# Side chains at the interface of an EthD minibinder

Our target is EthD, an ethyl tert-butyl ether degradation protein from Pseudomonadota: MIKVTALYRWREGATFNHDYYHGEHMRIARAALQPLGLLRLESDRVLYPGEPRPGQVVALTNAFFGNLTQAQTAAKQTAAVLMADVPNYTNIAPESYIAQLNEHSLTTAA

Our starting design is a helical minibinder of 93 residues: SDEEAQEVDGEELVFFFTTNAELMGLDAEKIEKLAKDVAEAAKKGAKALEKAAKKLAKALEELGDDYRPFFRYVEQLVAHDPEMREVVRRLMQ

Computed backbone of the complex, before any changes:
Amino acid sequence: MIKVTALYRWREGATFNHDYYHGEHMRIARAALQPLGLLRLESDRVLYPGEPRPGQVVALTNAFFGNLTQAQTAAKQTAAVLMADVPNYTNIAPESYIAQLNEHSLTTAA
Amino acid sequence: SDEEAQEVDGEELVFFFTTNAELMGLDAEKIEKLAKDVAEAAKKGAKALEKAAKKLAKALEELGDDYRPFFRYVEQLVAHDPEMREVVRRLMQ
């Protein structure tokens, strides 16, 4: 399973609308990616005791696909629609990562 | 957009283009070089910027008309210079 991550690092002068990101942006992302083999979609608000410092990650999305080809094709085909929505919630340029998921069971051995 | 209180710098621009090119299965090494050329040209002026930005746009043409939203970050890099902003806006149309 392949995980695609888009993440946003805080900087001076940044803005981030968390309600829009986790609401409307995720609706747009799900609609665009679901026909392209999307298996799971997560979005996170990173929790800090105070204000984030420059360089700290404030939000991210994980999208999951069956294989590398599906993930890259989906990213390529949705790039324009997803990037066009970014100004509606942030002025931060997202970092993007693609990784092989290695999930670990929490079930103890008998 | 109206939220240009702080400009994207050249390093942020290069990292943005490089990581997104890698994600999409594009030639990330080529796109990284072209993004560095854009960041350097933005220090020289609108003519240099236009030349470098057109080369980057051409390398992104395999996305079809879809590369234009990516150039918003090039506009943010040059947000303080109206002549250079206009160069980028023309490329986005």

Let's begin with the site. The target offers a helical stretch from Gln72 to Pro87, a loop from Asn91 to Pro94 and a strand from Glu95 to Ile98, with the Arg11 loop nearby. The binder lays helix 1 along the strand, while helices 3 and 4 meet the helical stretch.

Everything we say here about structures and binding comes from computational prediction, with nothing measured. We compare each variant with the baseline, meaning the best design up to that point. Mutations always refer to the binder.

## 1. Phe70Met

Phe70Met, in helix 4, is computed to be strongly unfavorable. In the baseline, the ring rests against target Ala79 and Met83; with methionine, the binder cannot be placed reliably. Both side chains are hydrophobic, so the ring's breadth and rigidity probably matter. We keep phenylalanine.

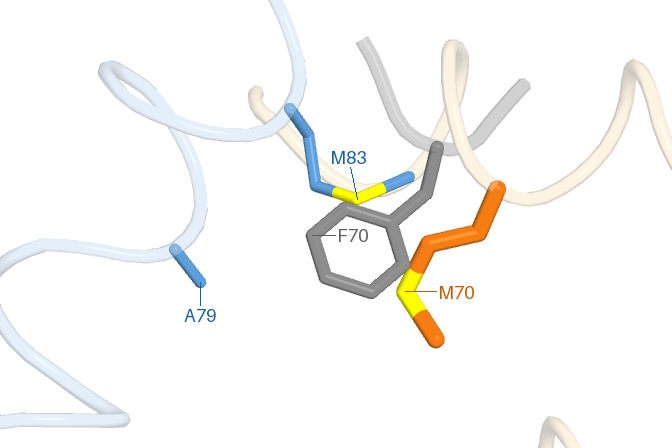
Phe70Met beside target Ala79 and Met83, with the old side chain gray, the new one orange and target residues blue. Only one of the repeated predictions is pictured each time, with dashes for its possible hydrogen bonds; some don't hold up in repeat predictions, and the text doesn't count them.

## 2. Leu23Val

Next comes Leu23Val in helix 1, which is computed to be favorable and becomes the baseline. Leucine reaches target Val4, Ala75, Ser96 and Ile98, whereas valine confines itself to the strand, at Ser96, Tyr97 and Ile98.

Distant contacts shift too. Binder Glu12, Pro69 and Tyr73 gain packing on target Arg11, Ala79 and Val86, respectively, while binder Leu63, Asp66 and Arg72 lose theirs. The shorter side chain may let the whole binder settle differently.

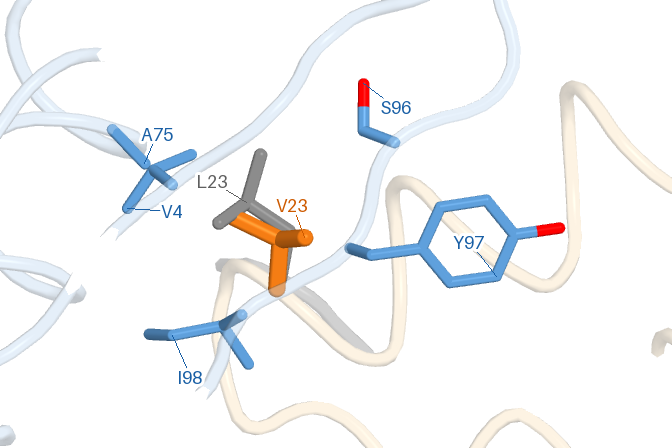
Leu23Val with target Val4, Ala75, Ser96, Tyr97 and Ile98.

## 3. Asn20Leu

For Asn20Leu, the computed effect is strongly unfavorable, and the baseline stands. This helix 1 asparagine hydrogen-bonds to target Ser96 and to the backbone of target Pro94. Leucine is similar in size, but its side chain can make neither bond, which plausibly explains why no dependable binding arrangement emerges.

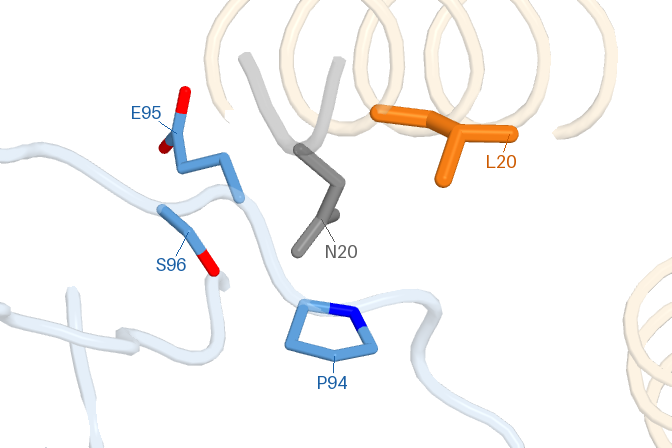
Asn20Leu overlaid on the baseline pose, near target Pro94, Glu95 and Ser96.

## 4. Val23Tyr

Back at position 23, Val23Tyr is computed to be highly unfavorable. Valine fits against target Ser96, Tyr97 and Ile98, but the placement of the tyrosine variant is too uncertain for us to read its contacts. Since valine also outranks leucine, excess bulk is a reasonable suspect. Valine stays.

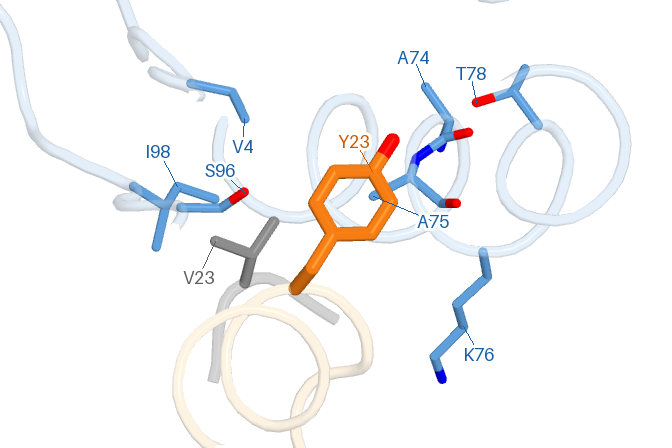
Val23Tyr overlaid on the baseline pose, among target residues including Val4, Ala75, Ser96 and Ile98.

## 5. Ala5Thr

Ala5Thr is computed to be neutral, so we leave the baseline alone. Here, near the start of helix 1, neither alanine nor threonine keeps a lasting contact with the target, which is consistent with the lack of effect.

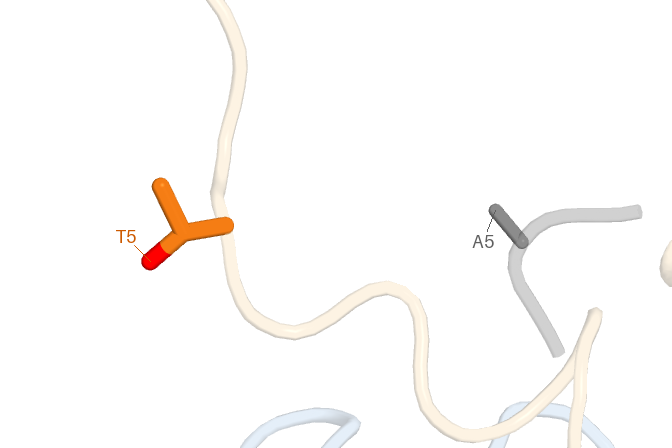
Ala5Thr with the old binder overlaid on the new pose and no target residue close enough to draw.

## 6. Ala5Val/Phe15Arg/Tyr73Phe

Together, Ala5Val/Phe15Arg/Tyr73Phe are computed to be strongly favorable, and all three enter the baseline. Position 5 still has no stable contact. Binder Phe15 simply lies against target Glu95, whereas arginine keeps that packing and adds a salt bridge, although it also approaches the positive charge of target Arg9.

In helix 4, Phe73 retains target Val86 and Ala93 but gives up tyrosine's contacts with target Met83 and Pro87 and its hydrogen bond to the target Ile92 backbone. Nearby packing is reshuffled, with binder Leu63 and Asp66 returning to the interface and Leu77 leaving it. The salt bridge is an appealing explanation, but we cannot credit any one mutation.

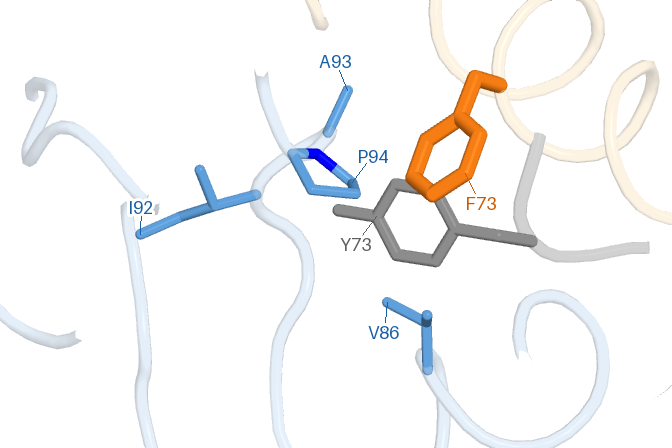
Tyr73Phe with the old binder overlaid on the new pose, beside target Val86, Ile92, Ala93 and Pro94.

## 7. Val8Leu/Glu12Ile/Phe16Leu

The helix 1 combination Val8Leu/Glu12Ile/Phe16Leu is computed to be unfavorable, and we set it aside. Binder Glu12 makes a salt bridge with target Arg11 and a hydrogen bond to the target Ala93 backbone; isoleucine only grazes those residues. Binder Leu16 keeps target Ala93 and Pro94 but lacks phenylalanine's reach to Met83, and position 8 loses an already faint contact.

Binder Phe73 picks up target Met83 and Ile92, while binder Asn20 loses its bond to target Pro94. The cost could come from lost polar pairing, the missing ring, or both.

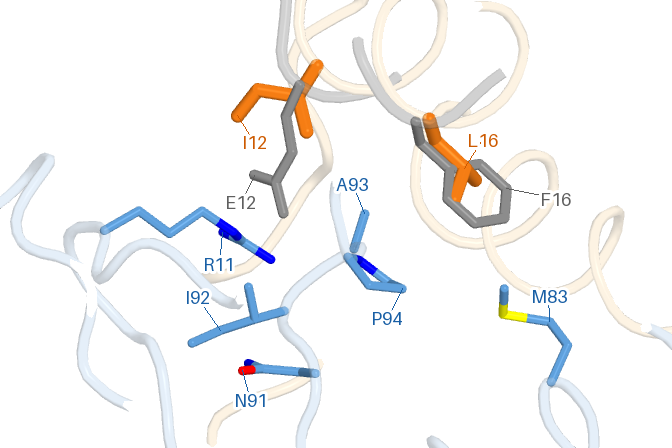
Phe16Leu and Glu12Ile with target Arg11, Met83 and Asn91 through Pro94.

## 8. Thr19His

Thr19His, further along helix 1, is computed to be very unfavorable, so threonine remains. Both residues lie against target Ser96 and Tyr97, but only threonine hydrogen-bonds to the Ser96 backbone. With histidine, binder Arg15 also stops packing against target Glu95, and binder Asn20 loses its bond to target Pro94. The larger ring seems to disturb its neighbors' fit along the strand.

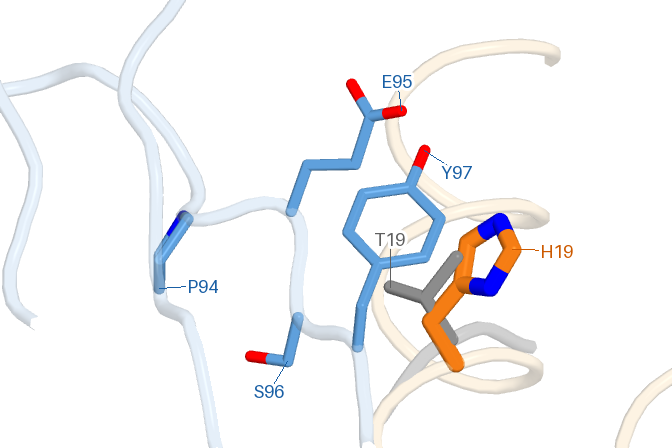
Thr19His beside target Pro94, Glu95, Ser96 and Tyr97.

## 9. Thr19Ser

At the same position, Thr19Ser is computed to make little difference, and the baseline is unchanged. Serine preserves the hydrogen bond to the target Ser96 backbone while trading packing on target Tyr97 for Glu95; binder Gln76 also meets target Asn91. Taken with histidine, this suggests that a small side chain with a hydroxyl is what counts, and that threonine's methyl is dispensable.

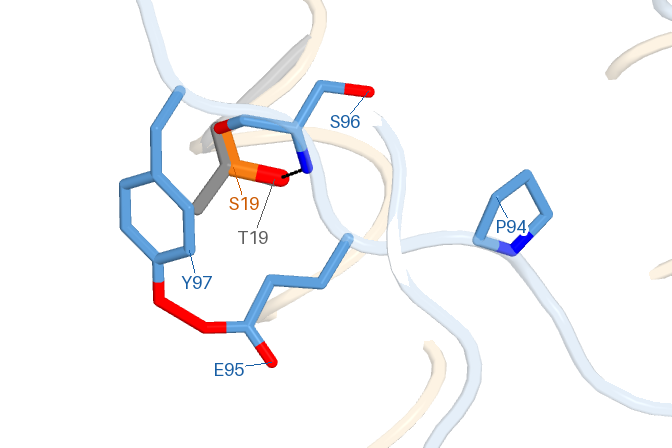
Thr19Ser beside target Pro94, Glu95, Ser96 and Tyr97.

## 10. Gln6Ser/Arg15Asn/Met24Glu

With Gln6Ser/Arg15Asn/Met24Glu, all in helix 1, the computed outcome is strongly unfavorable. In the baseline, which we retain, Gln6 brushes target Arg11 and Gly13, Arg15 pairs with target Glu95, and Met24 rests on target Ala75 and Lys76.

The variant yields no trustworthy complex. Removing a salt bridge and putting a charge into a packing position could each hurt, but this variant cannot separate them.

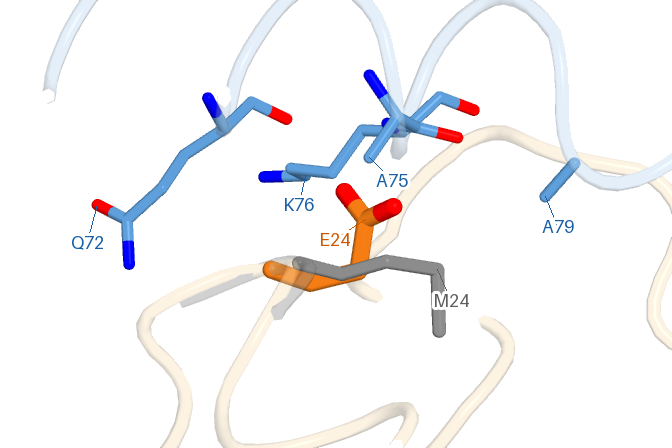
Met24Glu overlaid on the baseline pose, near target Gln72, Ala75, Lys76 and Ala79.

## 11. Glu22Tyr/Val23Ser/Leu63Ser

Glu22Tyr/Val23Ser/Leu63Ser is computed to be roughly neutral and is not carried forward. Binder position 22 keeps its backbone hydrogen bond to target Gln72, and the tyrosine adds packing on target Ile98. Binder Ser23 replaces valine's packing with a hydrogen bond to target Ser96, as binder Asn20 loses its own bond to that serine.

In helix 3, position 63 swaps packing on target Lys76 for a backbone hydrogen bond. Gains and losses may cancel, so we cannot assume that each mutation is neutral alone.

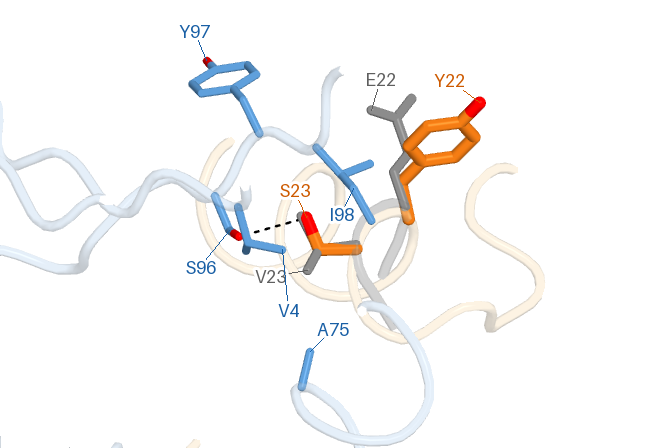
Val23Ser and Glu22Tyr with target Val4, Ala75, Ser96, Tyr97 and Ile98.

## 12. Arg72Tyr

In helix 4, Arg72Tyr leaves predicted binding about the same, and arginine stays. Either side chain leans on target Pro87. A proline ring can pack against an aliphatic stem or an aromatic face, so the charge is probably unimportant here.

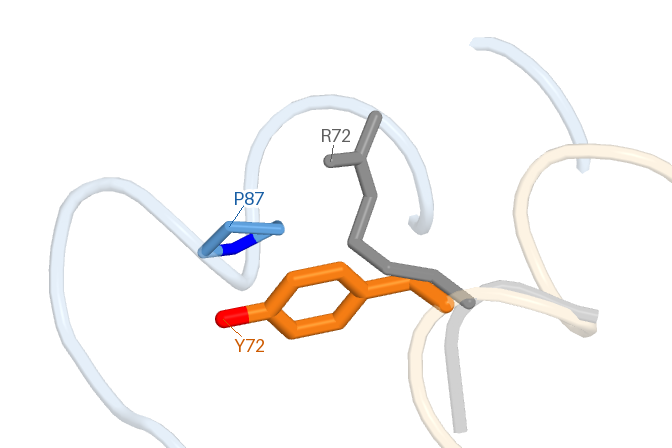
Arg72Tyr next to target Pro87.

## 13. Asp9Arg

Asp9Arg reverses a charge in helix 1 and is computed to be favorable, giving us a new baseline. Aspartate has no persistent contact, whereas arginine lies against target Arg11. Binder Glu12 also gains packing on target Ile92, and binder Gln76 on target Asn91.

Notice that this brings like charges together. Arginines can stack, and binder Glu12 may offset some repulsion, so perhaps the added packing outweighs the electrostatic cost.

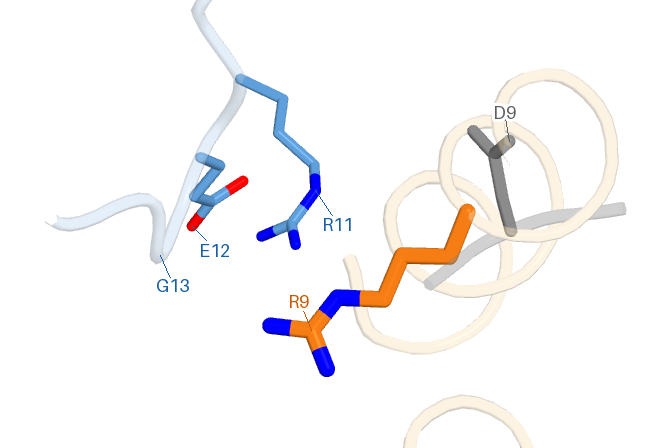
Asp9Arg with target Arg11, Glu12 and Gly13.

## 14. Val23Tyr

On the current baseline, Val23Tyr is computed to be strongly unfavorable, and we keep valine. This time we can read the contacts. Tyrosine touches target Val4, Ala75, Ser96 and Ile98, just as leucine does in the starting design, and lacks valine's contact with target Tyr97. The backbone hydrogen bond from binder Glu22 to target Gln72 also disappears. A long side chain may prop this end of helix 1 out of position.

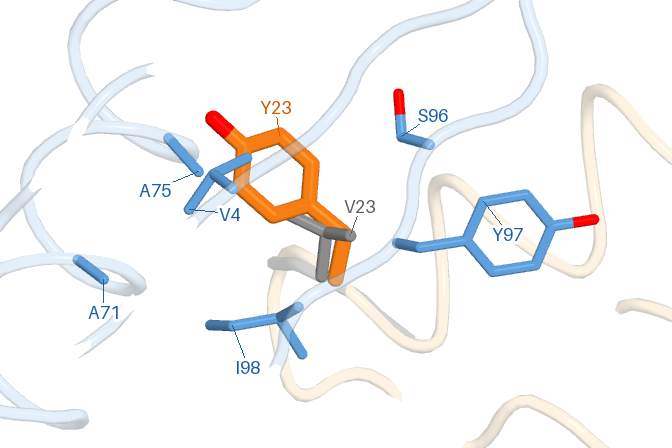
Val23Tyr among target Val4, Ala71, Ala75, Ser96, Tyr97 and Ile98.

## 15. Met24Asn

The computed effect of Met24Asn is unfavorable, so methionine is retained. Asparagine exchanges packing on target Ala75 and Lys76 for a hydrogen bond to the Lys76 backbone, and binder Glu22 loses its bond to target Gln72. Alanine's methyl and lysine's hydrocarbon stem apparently suit a nonpolar partner better.

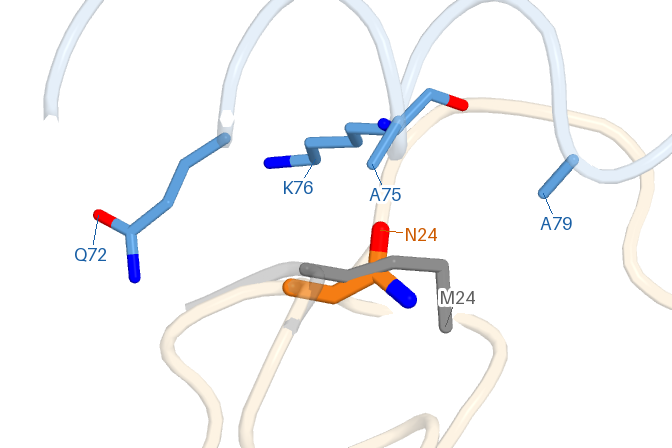
Met24Asn beside target Gln72, Ala75, Lys76 and Ala79.

## 16. Val5Glu

Val5Glu is computed to be neutral, leaving the baseline as it is. Binder Val5 now touches target Glu12, and glutamate does too, despite their shared negative charge. This spot is probably peripheral enough for water to screen the repulsion.

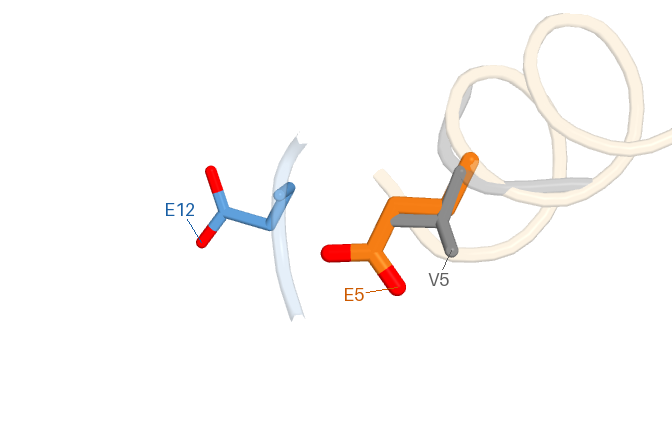
Val5Glu next to target Glu12.

## 17. Thr19Ser

With binder Arg9 in place, Thr19Ser is computed to have essentially no effect, and we keep threonine. Serine again shifts its packing from target Tyr97 to Glu95 and holds the bond to the target Ser96 backbone, supporting our reading that the hydroxyl matters.

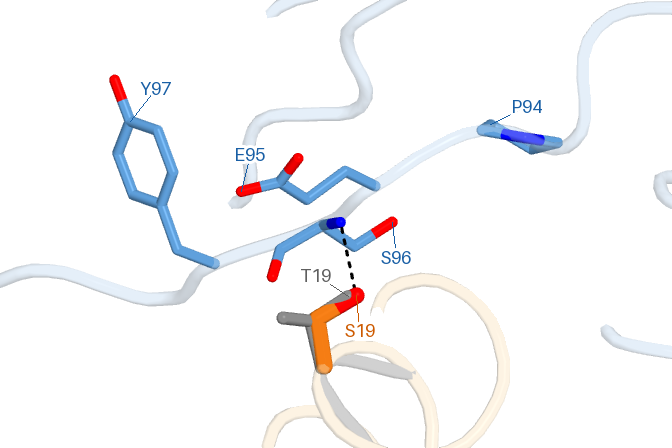
Thr19Ser with target Pro94, Glu95, Ser96 and Tyr97.

## What the predictions favor

The best design overall carries Ala5Val/Asp9Arg/Phe15Arg/Leu23Val/Tyr73Phe: SDEEVQEVRGEELVRFFTTNAEVMGLDAEKIEKLAKDVAEAAKKGAKALEKAAKKLAKALEELGDDYRPFFRFVEQLVAHDPEMREVVRRLMQ

It is computed to be far more favorable than the start, and its interface is predicted with confidence.

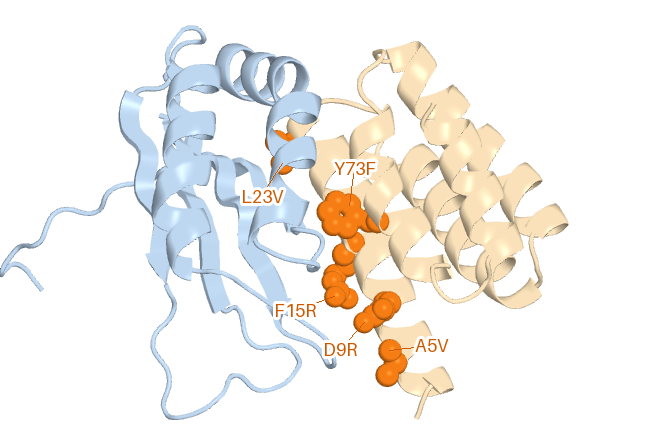
The final complex, with the target pale blue, the binder pale orange and side chains that differ from the start as orange spheres.

So what does EthD want from a binder? Along its strand and the adjoining loop, the predictions favor a closely fitted helix 1 with hydrogen bonds to the target backbone: threonine or serine at binder position 19, and asparagine at 20. Position 23 does best with a compact residue such as valine, and 24 with a nonpolar one such as methionine.

Around target Met83, Val86 and Ala93, the favored design uses the aromatic rings of binder Phe16, Phe70 and Phe73, with the clearest evidence for Phe70. It also pairs binder Glu12 with target Arg11 and binder Arg15 with target Glu95, although those positions change only in combinations. Arginine is preferred over aspartate at binder position 9, while positions 5 and 72 tolerate the alternatives tried.

The predictions argue against bulk at binder positions 19 and 23, a nonpolar replacement at 20, a short polar residue at 24 and loss of the ring at 70.